# Reading an antibody interface on archaeal ribonuclease P

Our target was a protein from archaeal ribonuclease P, possibly a single domain: MGKRGKRSRTPKAQRTANARQIQSSLIHLLEVTESKDSILAHSSAKQILSLSRKHRLSLPSKAKSLLCRKCEIPFVYGSNVRTRIKNGMKIVTCLSCQNIRRYVVK

Our starting binder was an antibody Fv, numbered sequentially along each chain: VH: QVQLVQSGAEVKKPGSSVKVSCKASGGFFFGALTHWVRQAPGQGLEWMGIILPLLRFEYYNQRFKGRVTITADESTSTAYMELSSLRSEDTAVYYCAREIYDDSKGYLYFVWGQGTLVTVSS VL: DIVMTQTPLSLSVTPGQPASISCRSSQSFLLDNGDTYFHWYLQKPGQSPQLLIYEVSNRFSGVPDRFSGSGSGTDFTLKISRVEAEDVGVYYCMQLRKLRLTFGQGTKLEIK

Folding the sequences together gives this model.
Amino acid sequence: MGKRGKRSRTPKAQRTANARQIQSSLIHLLEVTESKDSILAHSSAKQILSLSRKHRLSLPSKAKSLLCRKCEIPFVYGSNVRTRIKNGMKIVTCLSCQNIRRYVVK
Amino acid sequence: QVQLVQSGAEVKKPGSSVKVSCKASGGFFFGALTHWVRQAPGQGLEWMGIILPLLRFEYYNQRFKGRVTITADESTSTAYMELSSLRSEDTAVYYCAREIYDDSKGYLYFVWGQGTLVTVSS
Amino acid sequence: DIVMTQTPLSLSVTPGQPASISCRSSQSFLLDNGDTYFHWYLQKPGQSPQLLIYEVSNRFSGVPDRFSGSGSGTDFTLKISRVEAEDVGVYYCMQLRKLRLTFGQGTKLEIK
């Protein structure tokens, strides 16, 4: 059937790998898009989160800096998100829904 | 490994249109960003536009003033670029380039097609 | 609106000698997360562009270590520590930002 040394994935494992590739492309698109408040940016943010939920994928760190996980909107720095450094922590506040996330500063 | 195979060279008359195809093999098509870039003889690279089939999104270099149409056919994993109202200065090699994000290494790169020469002459 | 300016546009080098190519962007593209999608490509005669350096300073797989990239903000540099005959071609800086690819004019490298 397959050649010696060839590996194949189960149908579920292939769907998960495809979903990760799609999610990675959307994260990149969100990162480089001209307007973070566009229909494209909002669609990307929602799809990134939907893929994580549907396929049980952990959300990549890069995506956490680009979107609000609670209200599912793209961050527009200088507008709908505030970052502060306090006691060695980076505090990120979504100004649309007031969700707060804390990260250790390395 | 993703490979991009483009359609063959074409010779066209001024005023006509050309449609270049770019077929992905072994790769995932629907969620991939695909760019079109051209290079006139002896000249540099010029970006023409981008498509993302998943979100039904296309975006074009305004320099072409609506002469470029980029489309995709998911069932055949093929992207198309159509350039209308051809002029002699549209003679160029046309490339498709797909963005690939290597999740394991965290970097972005492009896979390029082999190029399609379009010659516009009387 | 983004303009990328390469210098020099032509470079003639004796084999074994170093070469340096500069690329200046009209806008800084450091993303909020610290990433910069700035790349160097080599186009050999009759070929499609091939990646040398991705994200400013990282050599792509199979690229010899005599190639190095550096820079930040608006100013980026590609260096070749010892030019070899196989290095001839046109070098392009390229940036992905605002959904488009922006290329420098190209630097033609020749062997003296």

The site was largely helical. The heavy chain covered the target's hydrophobic I22, L26, L29 and L40, and also met its polar R20, S24, S25 and H28. The light chain shared H28 and reached on to target E31, V32 and K62. Every structure and binding effect I'll describe was a computed estimate that only experiments could confirm.

## 1. Heavy-chain F28T

Let's begin in CDR-H1, where heavy-chain F28 rested against target N18 and I22, and this mutation substituted threonine. Against the running best, then the starting design, the F28T mutant tied on predicted affinity. Threonine kept both contacts, which suggested that they needed no aromatic ring. Ties were not carried forward.

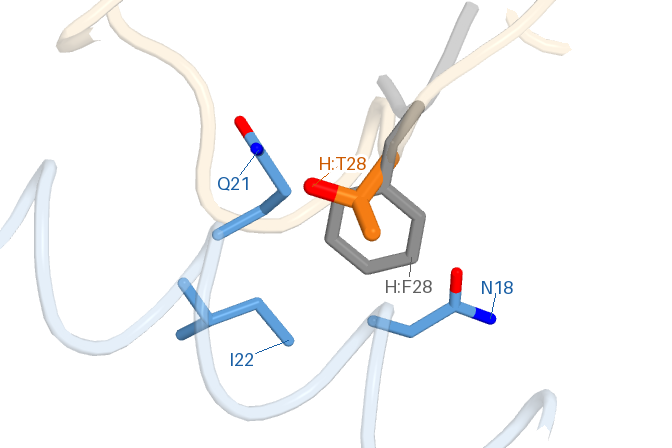
Heavy-chain F28T, with the old side chain in gray, the new one in orange, and target N18, Q21 and I22 in blue. The close-ups each come from a single predicted structure, whose polar contacts are dashed; the text goes by what most predictions agree on, which may be fewer bonds.

## 2. Heavy-chain F28L

The same phenylalanine, beside target N18 and I22, became leucine. The modelled affinity of the F28L mutant, set against the running best, came out about even. Leucine reached both partners too, so this spot seemed to accept quite different shapes.

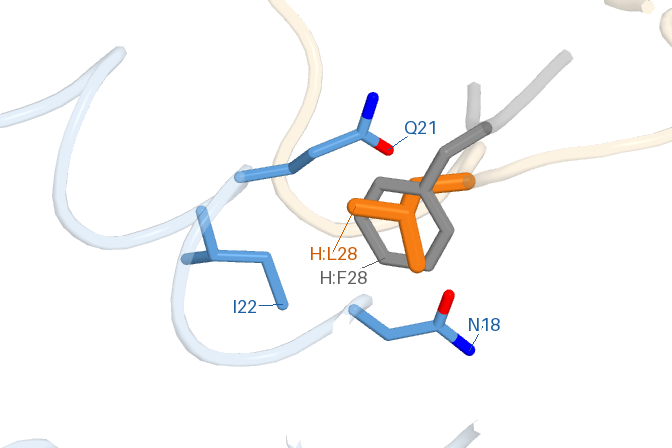
Heavy-chain F28L beside target N18, Q21 and I22.

## 3. Heavy-chain Y101D

In CDR-H3, heavy-chain Y101 lay against target S24 and was replaced by aspartate. When Y101D was computed against the running best, the outcome was strongly negative for binding. The mutant could not be placed reliably on the target, so I have no new contacts to give you. Plausibly, a short, charged side chain lost the ring's packing and was costly to pull out of water.

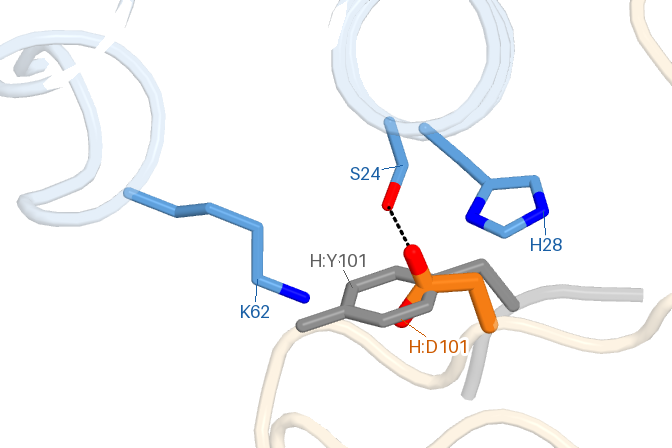
Heavy-chain Y101D with target S24, H28 and K62.

## 4. Heavy-chain L55S

Heavy-chain L55, in CDR-H2, touched target L26 and S43, and here it became serine. Against the running best, the L55S mutant lost on predicted affinity. Its bound arrangement was uncertain, but serine was probably too small and polar to cover the target's leucine.

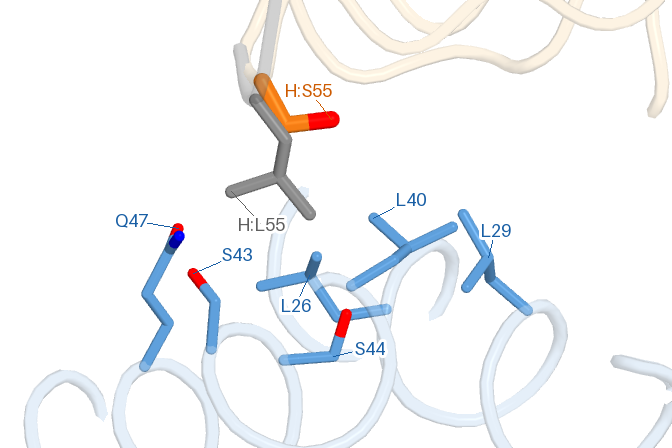
Heavy-chain L55S among target L26, L29, L40, S43, S44 and Q47.

## 5. Light-chain L99F

Over in CDR-L3, phenylalanine replaced light-chain L99, which nestled among target L29, V32 and T33. The expected affinity of the L99F mutant, set against the running best, came out behind. No trustworthy model of the complex emerged. My reading is that the larger, rigid ring fitted poorly where leucine had sat, even though both were hydrophobic.

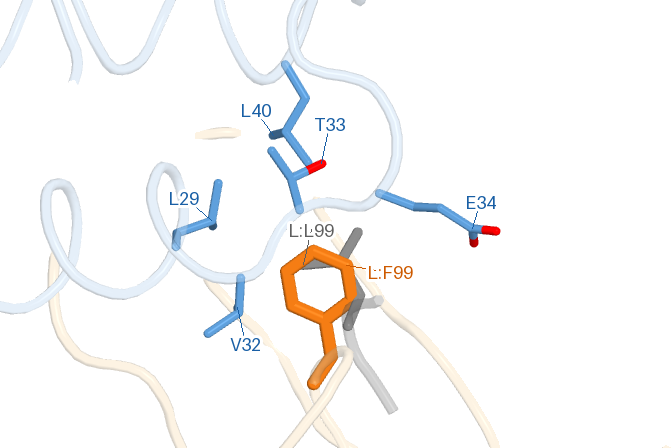
Light-chain L99F near target L29, V32 and T33.

## 6. Light-chain L31A

Light-chain L31, in CDR-L1, leaned on target E31 and was trimmed to alanine. Computed against the running best, L31A was roughly flat for binding. Alanine made no lasting contact with the target, while heavy-chain L33 shifted from target L29 to H28. The light-chain leucine's contact apparently contributed little.

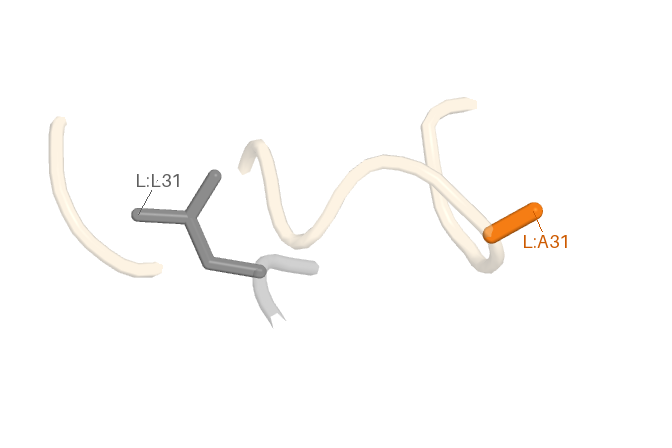
Light-chain L31A, with the old binder overlaid on the new pose and no target residue near enough to draw.

## 7. Light-chain K98R

Light-chain K98, in CDR-L3, touched target E34, and its backbone hydrogen-bonded to that of target V32. The mutation to arginine preserved the positive charge. Against the running best, the K98R mutant tied on predicted affinity. Arginine stayed against E34 and formed a salt bridge with it, but the backbone bond disappeared. Gain and loss may have cancelled.

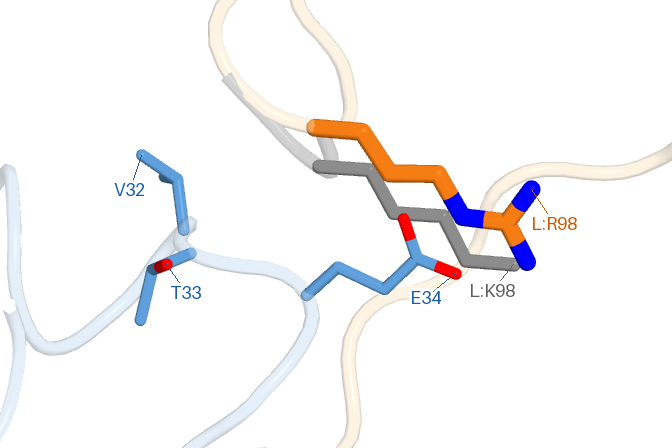
Light-chain K98R alongside target V32, T33 and E34.

## 8. Heavy-chain F57L

Back in CDR-H2, heavy-chain F57 sat against target L40 and was changed to leucine. The computed affinity of the F57L mutant, set against the running best, came out behind. Its position on the target was too uncertain for contacts to explain why. The starting design remained the running best.

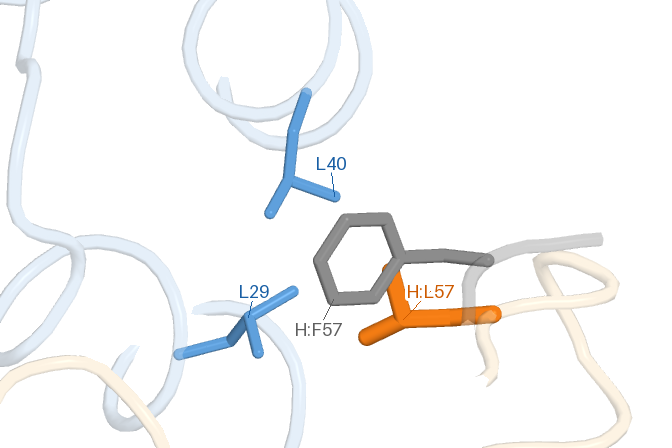
Heavy-chain F57L with target L29 and L40.

## 9. Heavy-chain L108Y

Heavy-chain L108, in CDR-H3, rested on target H28, and this mutation made it tyrosine. When L108Y was computed against the running best, the outcome was strongly positive for binding, and the mutant became the new running best.

Look at what the tyrosine did. It kept the H28 contact, packed against target S24 and hydrogen-bonded to the S24 backbone. Light-chain L96 also picked up target V32. S24 and H28 lay about one helical turn apart, and a long ring with a polar tip probably suited that spacing.

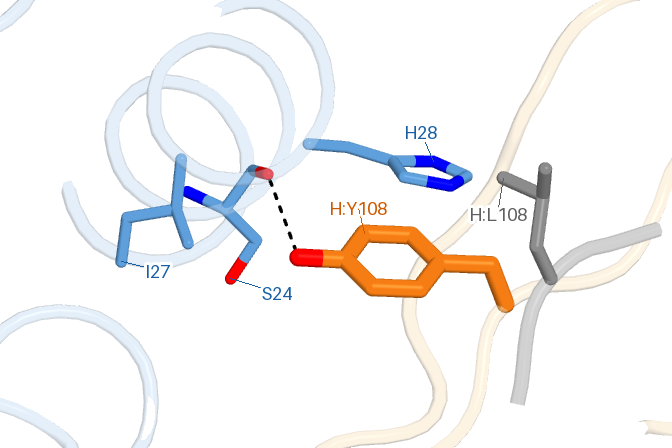
Heavy-chain L108Y beside target S24, I27 and H28.

## 10. Light-chain L31F

With heavy-chain L108Y in place, light-chain L31, still against target E31, became phenylalanine. Against the running best, the L31F mutant lost on modelled affinity. The ring touched both E31 and V32 on the target, but light-chain N33 stopped packing against E31. Since alanine had been tolerated earlier, I suspect the added bulk disturbed the loop.

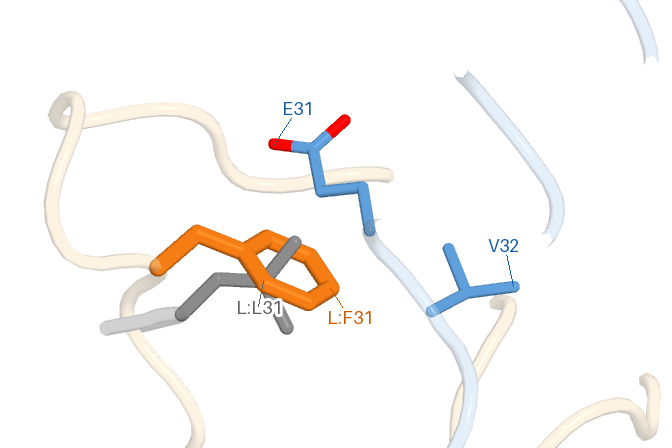
Light-chain L31F next to target E31 and V32.

## 11. Heavy-chain Y108N

Heavy-chain Y108, which spanned target S24 and H28 and bonded to the S24 backbone, was changed to asparagine. The predicted affinity of the Y108N mutant, set against the running best, came out behind.

Asparagine touched H28 and hydrogen-bonded to it, but let go of S24. Contacts shifted elsewhere too, including a new salt bridge from light-chain E55 to target K62. Like leucine, asparagine seemed to lack tyrosine's reach.

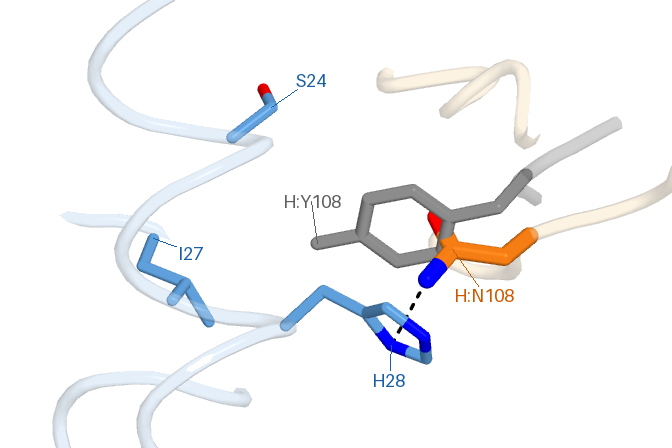
Heavy-chain Y108N beside target S24, I27 and H28.

## 12. Light-chain K98Y

Here tyrosine replaced light-chain K98, with its backbone bond to target V32 and its contact with target E34. Computed against the running best, K98Y was positive for binding, and it was carried forward alongside heavy-chain L108Y.

Yet the tyrosine only grazed V32. Elsewhere, heavy-chain L52 gained target S25, heavy-chain L54 moved from target L26 to I22, and heavy-chain Y101 gained target K62. Hydrogen bonds from that same Y101 to target Q21 and from light-chain N33 to target E31 were lost. The binder may have settled differently, but the contacts offered no clear explanation.

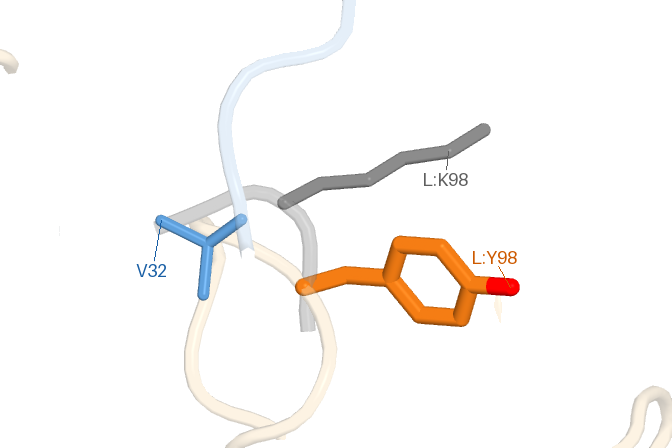
Light-chain K98Y near target V32, with the old binder overlaid on the new pose.

## 13. Heavy-chain A32P

Heavy-chain A32, in CDR-H1, only brushed target Q21 and S25, and it became proline. Against the running best, the A32P mutant won on predicted affinity and took its place.

Proline packed against target Q21 and I22. The backbone hydrogen bond to target S25 passed from heavy-chain G31 to heavy-chain L33, and, among other shifts, heavy-chain L52 and L54 gained target L26 and Q47 respectively. Proline restricts the backbone, so it may have steadied the loop while adding nonpolar surface.

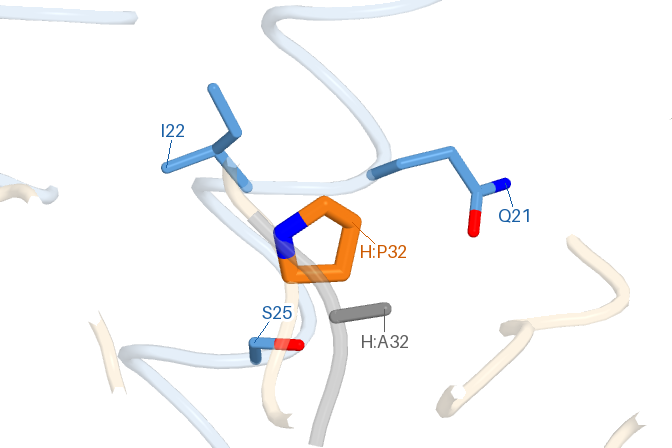
Heavy-chain A32P with target Q21, I22 and S25.

## 14. Heavy-chain L33G

Next door, heavy-chain L33 now held target S25 through both packing and a backbone hydrogen bond. The mutation to glycine removed its side chain. The expected affinity of the L33G mutant, set against the running best, came out far behind.

Glycine kept no stable contact. Heavy-chain L52 also lost S25, and the salt bridge from heavy-chain D103 to target R20 broke, although some contacts formed elsewhere. Glycine probably left a gap and loosened the loop.

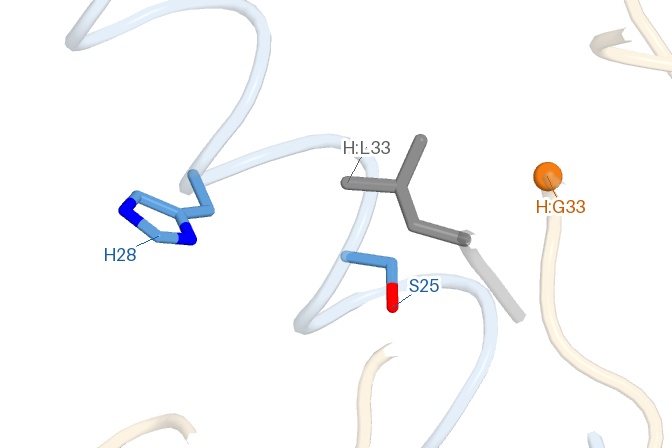
Heavy-chain L33G near target S25 and H28.

## 15. Heavy-chain F57V

Heavy-chain F57, by now lying against target L29 and L40, was shortened to valine. Computed against the running best, F57V was about flat for binding, so phenylalanine stayed. Valine only skimmed those two leucines. Recall that F57L had fared worse in the starting design, so size alone could not explain this position. The intervening mutations may have mattered.

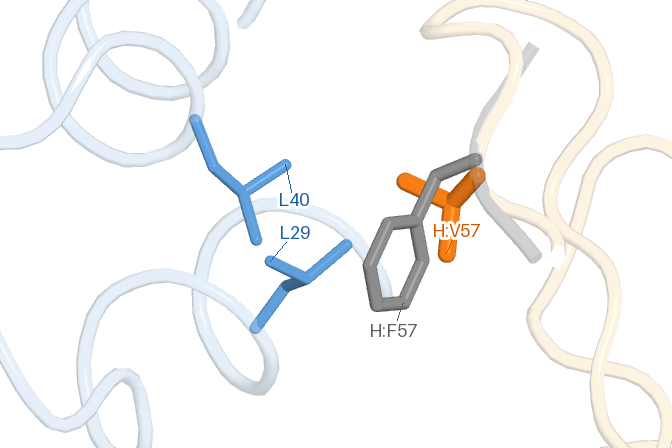
Heavy-chain F57V with target L29 and L40.

## 16. Light-chain R97Q

Light-chain R97, in CDR-L3, made only glancing contact with target E31 and V32, and it became glutamine. Against the running best, the R97Q mutant lost on predicted affinity.

Glutamine just brushed V32, and light-chain D35 now sat close to target E31, acid beside acid. Among other changes, heavy-chain D103 lost its salt bridge to target R20, and heavy-chain Y108 lost a hydrogen bond to the target's H28 backbone. Arginine's positive charge may have offset an acidic neighbourhood without needing close contact.

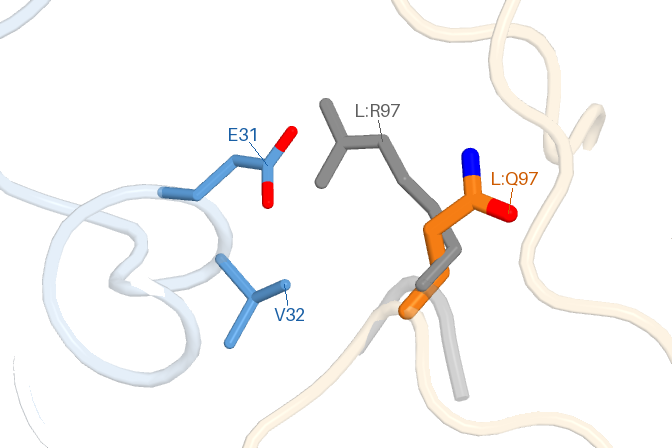
Light-chain R97Q next to target E31 and V32.

## 17. Heavy-chain F28S

Heavy-chain F28, at this point resting on target N18, was changed to serine. The modelled affinity of the F28S mutant, set against the running best, came out about even. Serine hardly reached N18, which suggested, together with the threonine and leucine mutants, that little depended on this side chain.

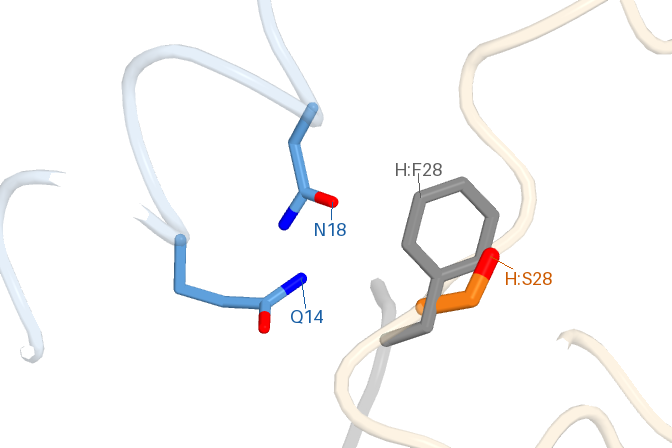
Heavy-chain F28S near target Q14 and N18.

## The overall best and what the target wanted

The best design combined heavy-chain A32P + heavy-chain L108Y + light-chain K98Y. It was predicted to bind far better than the start, and its interface was modelled with confidence.

Here was its sequence: VH: QVQLVQSGAEVKKPGSSVKVSCKASGGFFFGPLTHWVRQAPGQGLEWMGIILPLLRFEYYNQRFKGRVTITADESTSTAYMELSSLRSEDTAVYYCAREIYDDSKGYYYFVWGQGTLVTVSS VL: DIVMTQTPLSLSVTPGQPASISCRSSQSFLLDNGDTYFHWYLQKPGQSPQLLIYEVSNRFSGVPDRFSGSGSGTDFTLKISRVEAEDVGVYYCMQLRYLRLTFGQGTKLEIK

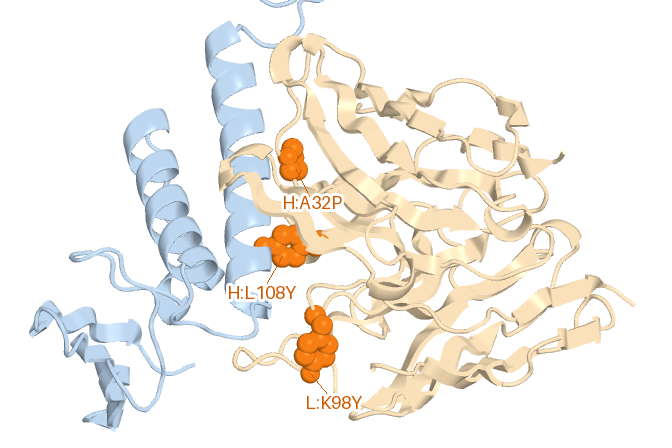
The whole final complex, with the target in pale blue, the binder in pale orange and the side chains changed from the start as orange spheres.

So what should you take home? Along target S24 and H28, the predictions favored tyrosines at heavy-chain 101 and 108, the latter combining packing with hydrogen bonds to the helix backbone. Against target Q21, I22 and S25, they favored proline at heavy-chain 32 followed by leucine at 33. Leucine was also preferred at heavy-chain 55 and light-chain 99, as were arginine at light-chain 97 and, for unclear reasons, tyrosine at light-chain 98.

Around these lay polar contacts that no mutation tested directly: heavy-chain E99 with target S25 and H28, heavy-chain D103 with target R20, and light-chain D35 and Y37 with target K62. Heavy-chain 28 was permissive, while heavy-chain 57 gave mixed answers.

Above all, the predictions argued against aspartate at heavy-chain 101 and glycine at heavy-chain 33. They also disfavored small polar side chains at heavy-chain 55 and 108, a neutral glutamine at light-chain 97, and the bulk of phenylalanine at light-chain 31 and 99.